User: How does a binder grip a helical surface where small hydrophobic patches lie among many lysines and arginines? The target is a RelE/ParE family toxin from a type II toxin-antitoxin system in Bacillota.

Target: MMDTFSVVFYETLSGDKPAKVFLNELSDKQRAKTIRDLKILELYGNRLREPQSKYLEEGIYELRTKQGSNISSILYFFFVGKCIVLTNGFVKKSMKTPKDAITLAVKYKKDYIERYR

Starting minibinder, 94 residues: MRRRRLSREERRRLARILLRLVRRILRRFFGDRPRDRDIYFIDDDYDDDDGINVDDDDGFFVVVSFYFYIGGNLFLIDFGDDGIIHVFRYRVRR

Folding the sequences together gives this model.
Amino acid sequence: MMDTFSVVFYETLSGDKPAKVFLNELSDKQRAKTIRDLKILELYGNRLREPQSKYLEEGIYELRTKQGSNISSILYFFFVGKCIVLTNGFVKKSMKTPKDAITLAVKYKKDYIERYR
Amino acid sequence: MRRRRLSREERRRLARILLRLVRRILRRFFGDRPRDRDIYFIDDDYDDDDGINVDDDDGFFVVVSFYFYIGGNLFLIDFGDDGIIHVFRYRVRR
């Protein structure tokens, strides 16, 4: 039996779940493909490689789901106990990841770790 | 035994066969409520990107995927090259 990770949504202090809001705002098709890739991430965790998973910086990874000319991206980090925490998401037209999105993910990671040390 | 990746055309043929089966099962389970147009094939954009990559030989590759929505739930059916069918449910509502 394969040991799987647990995928969870980061929740802000105000109760918002940015990555869940992102998922729920996607088109039906883009959402379905992204959920498929999230289940694969849950199954394989840190074994998932390019092109689906790319390490960015400061422990932030990007899950990338291509649909037509758009890429649906969810940023995440690994936490203790085989936990994967989804911080935020965005749609992009190129392989370049917006710096603002990375900065936000790092901020959410710091907040998460502070709360759940 | 070594696993062979199906070509894009082979996957499309398999998808057509499996779609008939999925429709028949869904009609039995939900009656005629899921319409044919409500079950969608997920395209295989990964053909150019070599699919889903994992560190070792124990991984699997999704060959064909279908999805549909019923009552605010996304249902996803993945047919893997390991011969296993994976079914997922995701609730879209808050």

Model: It has to cover those patches while accommodating the surrounding charges. Every structure and effect described here is computed rather than measured. Each candidate carries mutations in the binder and is compared with the parent sequence, the best design so far.

User: Is the Leu76 to Ile variant a stronger binder?

Model: Yes, it is predicted to be stronger, and it becomes the parent sequence. On the binder's second strand, Leu76 rests against target Arg36 alone, whereas Ile also reaches target Ala32 and Ile35. Branching nearer the backbone probably fits this patch of helix better.

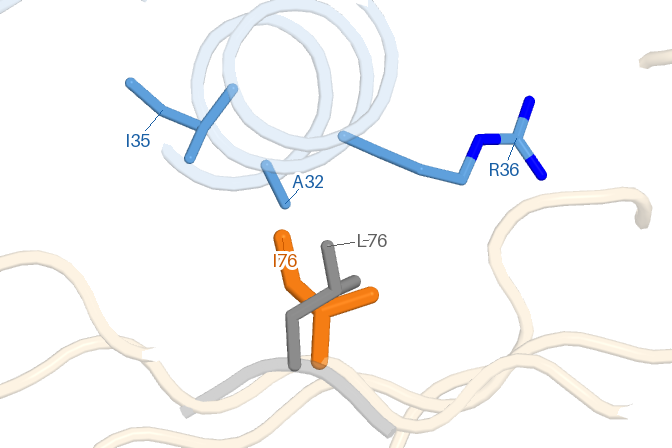
Leu76 to Ile, old side chain gray and new orange, with target Ala32, Ile35 and Arg36 in blue. Each close-up shows one of several predicted models, with close polar atoms joined by dashes; the text counts only contacts that most of the models share.

User: Does Ile52 to Gln reduce binding?

Model: No, predicted binding holds, and the parent sequence stays. This loop position gives up its packing against target Ile40, and binder Asn53 loses hydrogen bonds to the target backbone. New contacts, including a salt bridge from binder Asp44 to target Arg36, may compensate.

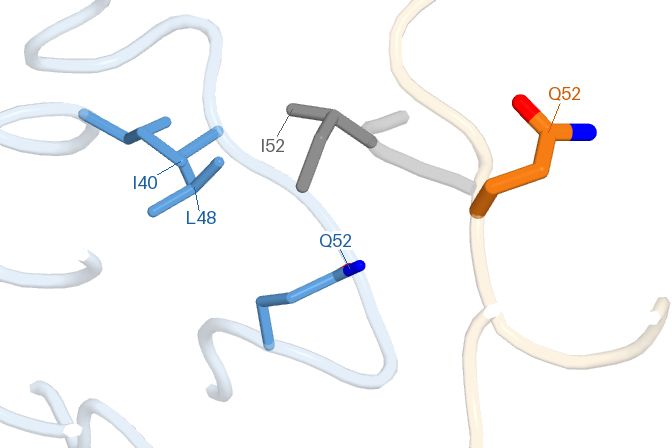
Binder Ile52 to Gln, with target Ile40, Leu48 and Gln52.

User: Should the combination of Leu74 to Ile, Arg89 to Glu and Tyr90 to Phe be avoided?

Model: Yes, predicted binding drops sharply, and no reliable complex emerges. In the parent sequence, Leu74 covers target Arg31, Ala32 and Ile35, Tyr90 hydrogen-bonds to target Asn24 and touches Ile35, and Arg89 has no steady partner. The blame cannot be assigned to one mutation.

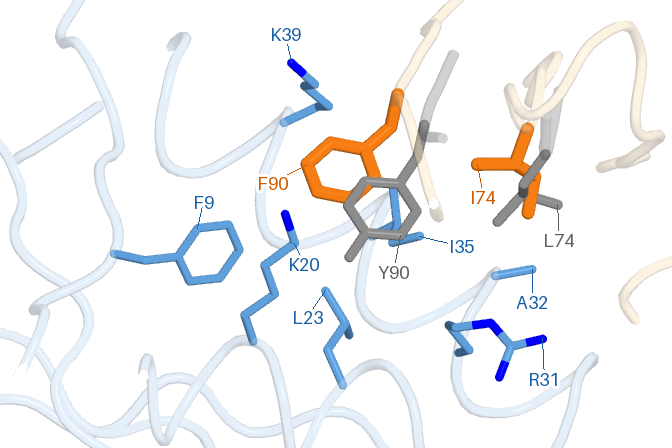
Leu74 to Ile and Tyr90 to Phe, with target residues including Arg31, Ala32 and Ile35.

User: Does Leu74 to Asn make a stronger binder?

Model: No, it is predicted to be far weaker, with no trustworthy placement. A polar amide on the second strand is probably a poor cover for target Ala32, Ile35 and the hydrocarbon stem of Arg31.

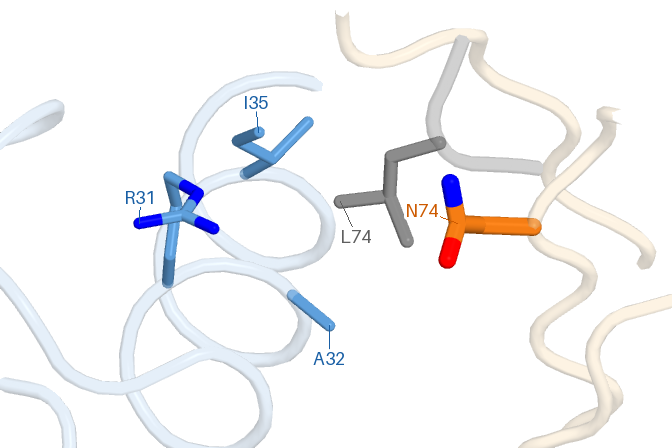
Leu74 to Asn, with target Arg31, Ala32 and Ile35.

User: Does Tyr90 to Leu reduce binding?

Model: Yes, modelled binding falls steeply, and the arrangement becomes uncertain. On the third strand, tyrosine offers both a hydrogen bond to target Asn24 and packing against Ile35. Leucine has neither the hydroxyl nor the reach, which may explain the loss.

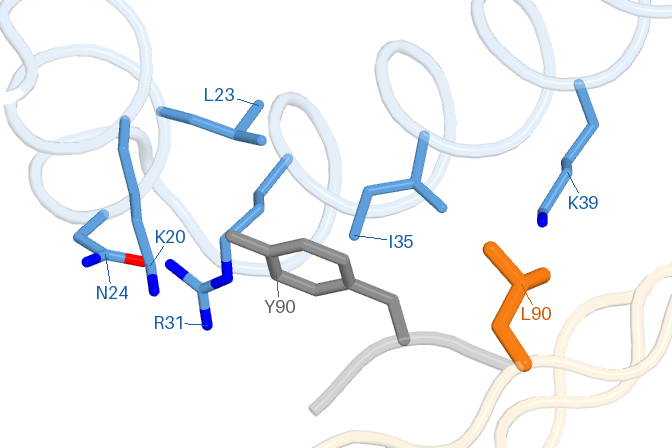
Tyr90 to Leu, with target Lys20, Asn24, Ile35 and their neighbors.

User: Should Arg93 to Asn be avoided?

Model: Not necessarily; it is predicted to be neutral, and is not carried forward. Arg93, in the binder's tail, has no steady target contact. With Asn, its backbone hydrogen-bonds to target Asn24, and binder Tyr90 adds packing against target Leu23 and Arg31, without evident benefit.

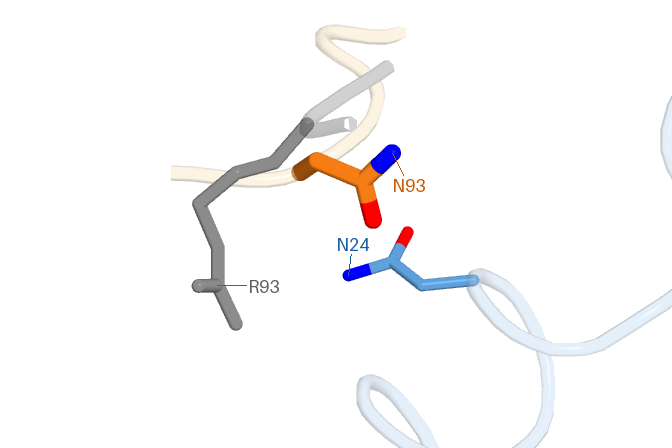
Arg93 to Asn, with target Asn24.

User: Is the Asp45 to Ser variant stronger?

Model: No, it is predicted to be weaker. This loop aspartate lies against target Gln67 and hydrogen-bonds to it, while serine finds no lasting partner. Shorter reach and lost negative charge near a basic surface may both matter.

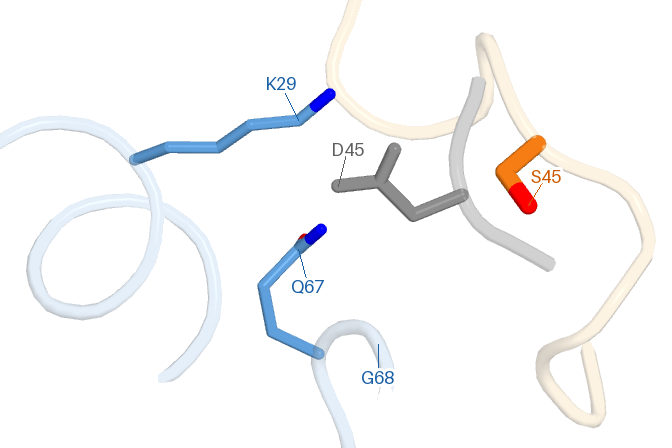
Asp45 to Ser, with target Lys29, Gln67 and Gly68.

User: Does Arg89 to Leu reduce binding?

Model: Yes, computed binding falls. Arg89, on the third strand, has no steady target contact, and Leu only grazes target Lys39. Binder Tyr67 and Val92 lose their packing against target Lys29 and Arg31, respectively, so the effect may be indirect.

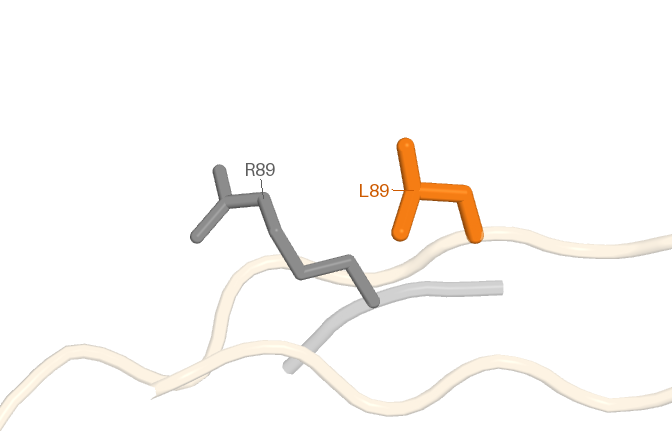
Arg89 to Leu, with no target residue close enough to draw.

User: Should Tyr67 to His be avoided?

Model: Yes, predicted binding drops greatly, leaving no dependable complex. Tyr67, on the first strand, spreads across target Asp28, Lys29 and Ala32. Histidine's smaller, more polar ring probably cannot cover that stretch.

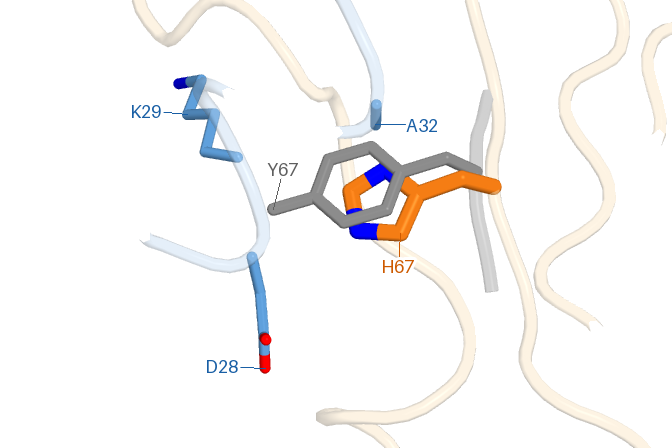
Tyr67 to His, overlaid on the parent's pose, with target Asp28, Lys29 and Ala32.

User: Is the Asp55 to Trp candidate stronger?

Model: No, it is expected to bind about as well, so Asp stays. Both loop residues lie against target Arg47 and Arg49, but Trp forfeits the backbone hydrogen bond with the first and the salt bridge with the second. Its broad ring may compensate by stacking against arginine.

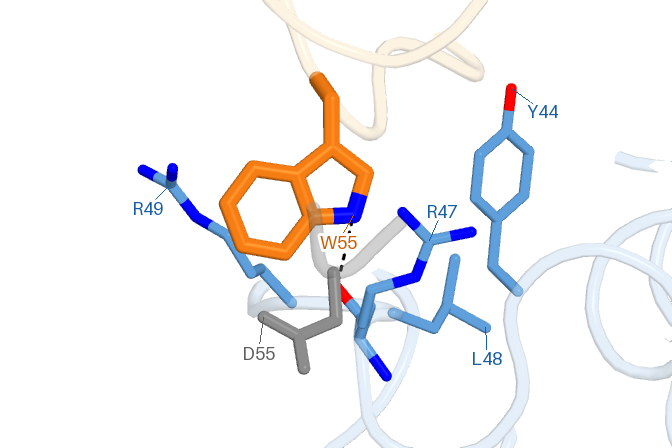
Asp55 to Trp, the old binder overlaid on the new pose, with target Tyr44, Arg47, Leu48 and Arg49.

User: Does Asp78 to Glu reduce binding?

Model: No, modelled binding holds, and the parent sequence is unchanged. Both side chains meet target Arg36 from the second strand, and Glu adds a salt bridge to it. The cost of desolvating and ordering a longer side chain may cancel that gain.

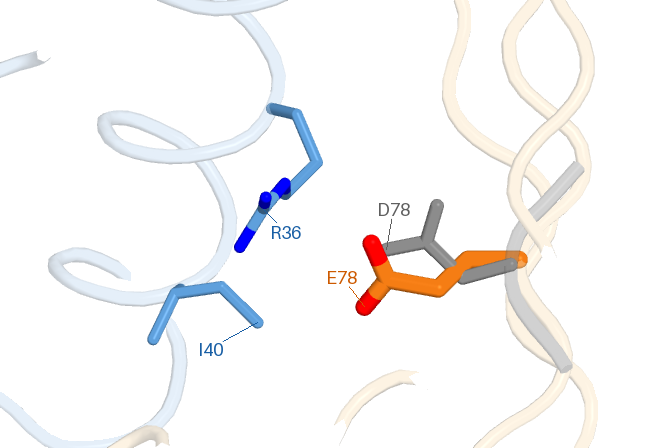
Asp78 to Glu, with target Arg36 and Ile40.

User: Should Ile42 to Tyr be avoided?

Model: Yes, predicted binding plunges, and the binder cannot be placed with confidence. Ile42 nestles from its loop against target Ala32 and Lys33, where a bulky ring may not fit.

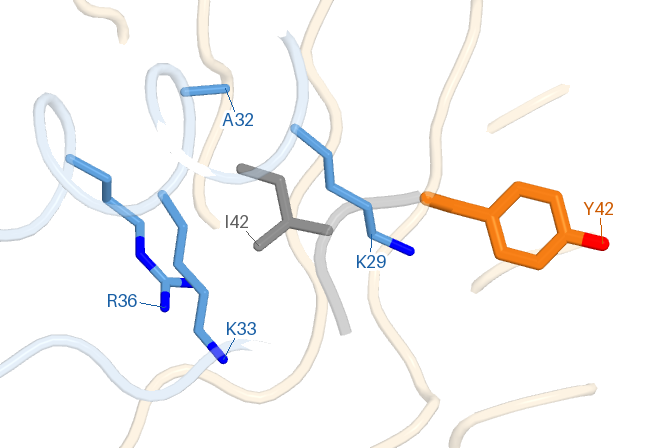
Ile42 to Tyr, overlaid on the parent's pose, with target Lys29, Ala32, Lys33 and Arg36.

User: Does Asp57 to Tyr give a stronger binder?

Model: No, predicted binding is similar, so Asp remains. Asp57 has no steady partner, whereas Tyr leans on target Tyr44 and Arg47 and hydrogen-bonds to the backbone of Arg47 and Arg49. In the same binder loop, however, Asn53 loses its hydrogen bonds and Val54 leaves target Arg47, suggesting an even trade.

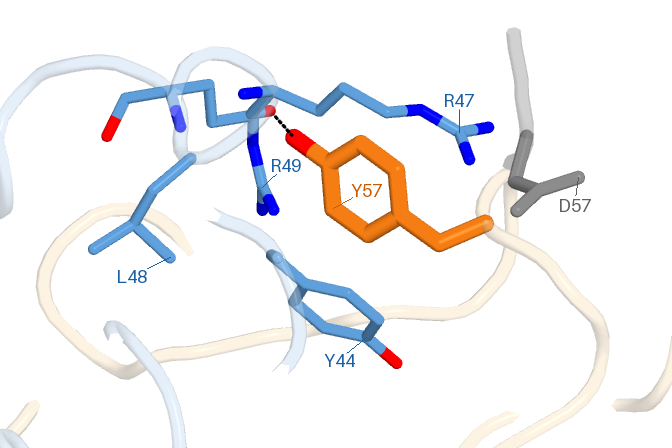
Asp57 to Tyr, with target Tyr44, Arg47, Leu48 and Arg49.

User: Does Asp44 to Glu reduce binding?

Model: Yes, it is predicted to. Asp44 just brushes target Lys29, Glu makes no steady contact, and binder Tyr69 loses its hydrogen bond to the backbone of target Asp28. Since the charge is unchanged, side-chain length or loop shape probably matters.

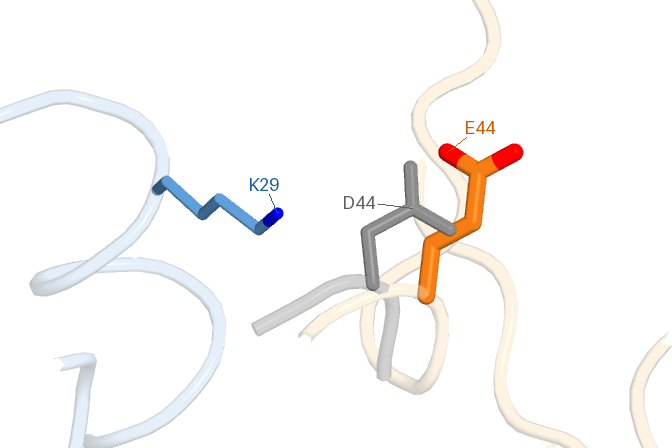
Asp44 to Glu, with target Lys29.

User: Should Phe88 to Gln be avoided?

Model: No, it boosts predicted binding, and this candidate becomes the parent sequence. Both residues sit against target Lys39 from the third strand, so the contacts do not explain the gain. A polar amide may suit the lysine's surroundings better.

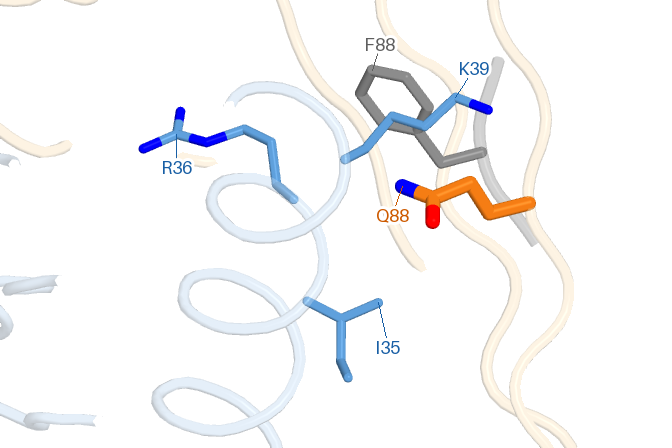
Phe88 to Gln, with target Ile35, Arg36 and Lys39.

User: Is the Val62 to Ile variant stronger?

Model: No, its modelled binding is about equal, and it is not adopted. The loop valine presses against target Ile40, while Ile only skims that residue and target Arg36. Binder Val92 also loses a backbone hydrogen bond to target Asn24.

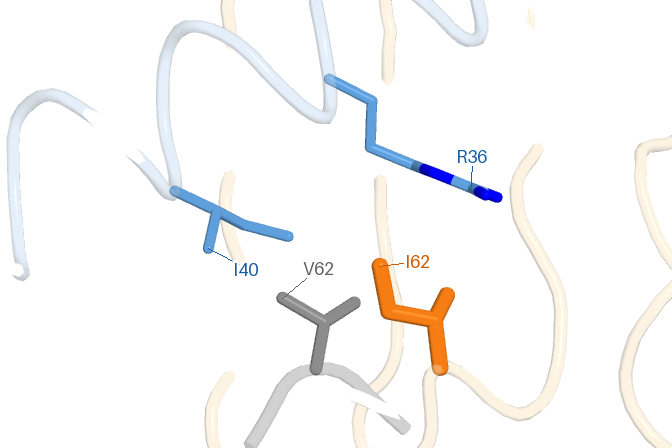
Val62 to Ile, with target Arg36 and Ile40.

User: Does Ile42 to Val reduce binding?

Model: Yes, the predicted loss is large. In the current parent sequence, Ile42 packs against target Lys33 and Arg36; Val scarcely reaches Lys33. A new contact between binder Asp58 and target Arg47 does not make up for it. With both Tyr and Val faring poorly, this position seems to need a close size match.

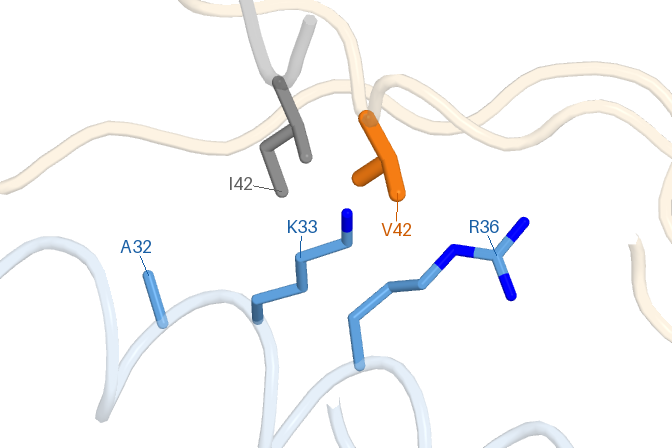
Ile42 to Val, with target Ala32, Lys33 and Arg36.

User: Should the combination of Ile52 to Tyr, Val62 to Ile and Ile84 to Thr be avoided?

Model: No, it improves predicted binding, and all three are kept. Tyr52 retains the contact with target Ile40, adds packing against target Leu48 and Gln52, and hydrogen-bonds to target Asp37. Ile62 meets target Arg36 as well as Ile40, while position 84, on the third strand, has no steady target contact before or after.

Elsewhere, binder Phe60 gains target Ile40, while binder Leu74 and Ile76 lose target Ile35 and Arg36, respectively. Tyr52 is a plausible contributor, especially as Ile62 alone is neutral, but no candidate isolates it.

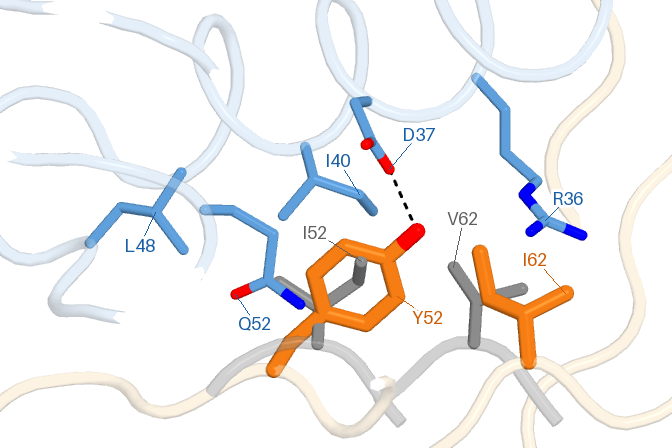
Ile52 to Tyr and Val62 to Ile, with target Arg36, Asp37, Ile40, Leu48 and Gln52.

User: Which design is best overall?

Model: That last candidate, which is predicted to bind far better than the start, with a confidently modelled interface. It carries Ile52 to Tyr, Val62 to Ile, Leu76 to Ile, Ile84 to Thr and Phe88 to Gln.

Final sequence: MRRRRLSREERRRLARILLRLVRRILRRFFGDRPRDRDIYFIDDDYDDDDGYNVDDDDGFFIVVSFYFYIGGNLFIIDFGDDGTIHVQRYRVRR

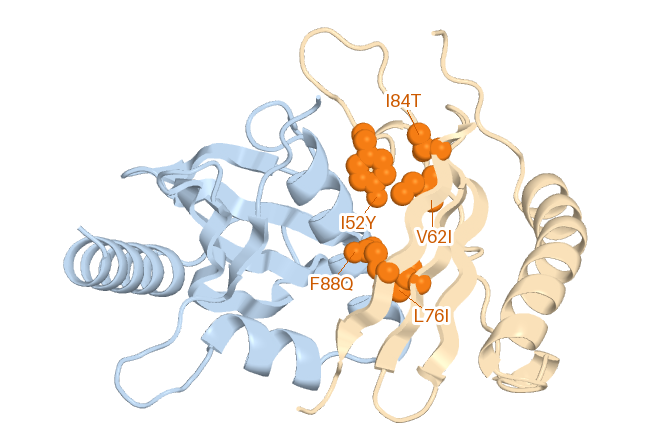
The final complex, target pale blue and binder pale orange, with side chains that differ from the start as orange spheres.

User: What does this target want from a binder?

Model: The predictions favor closely fitted hydrophobic side chains, binder Ile42, Leu74 and Ile76, on the helix around target Ala32, flanked by the large rings of binder Tyr67 and Tyr90. They also favor aspartates at binder positions 44 and 45, polar Gln at 88 and Arg at 89. In the final complex, binder Asp44 forms salt bridges with target Lys29 and Lys33. Binder Tyr52, Ile62 and Thr84 are favored as a set.

They argue against resizing binder Ile42, making position 74 polar, or shrinking either flanking tyrosine. Extra contacts at binder positions 57, 78 and 93 bring no predicted gain, so a new interaction is best judged together with what it may cost.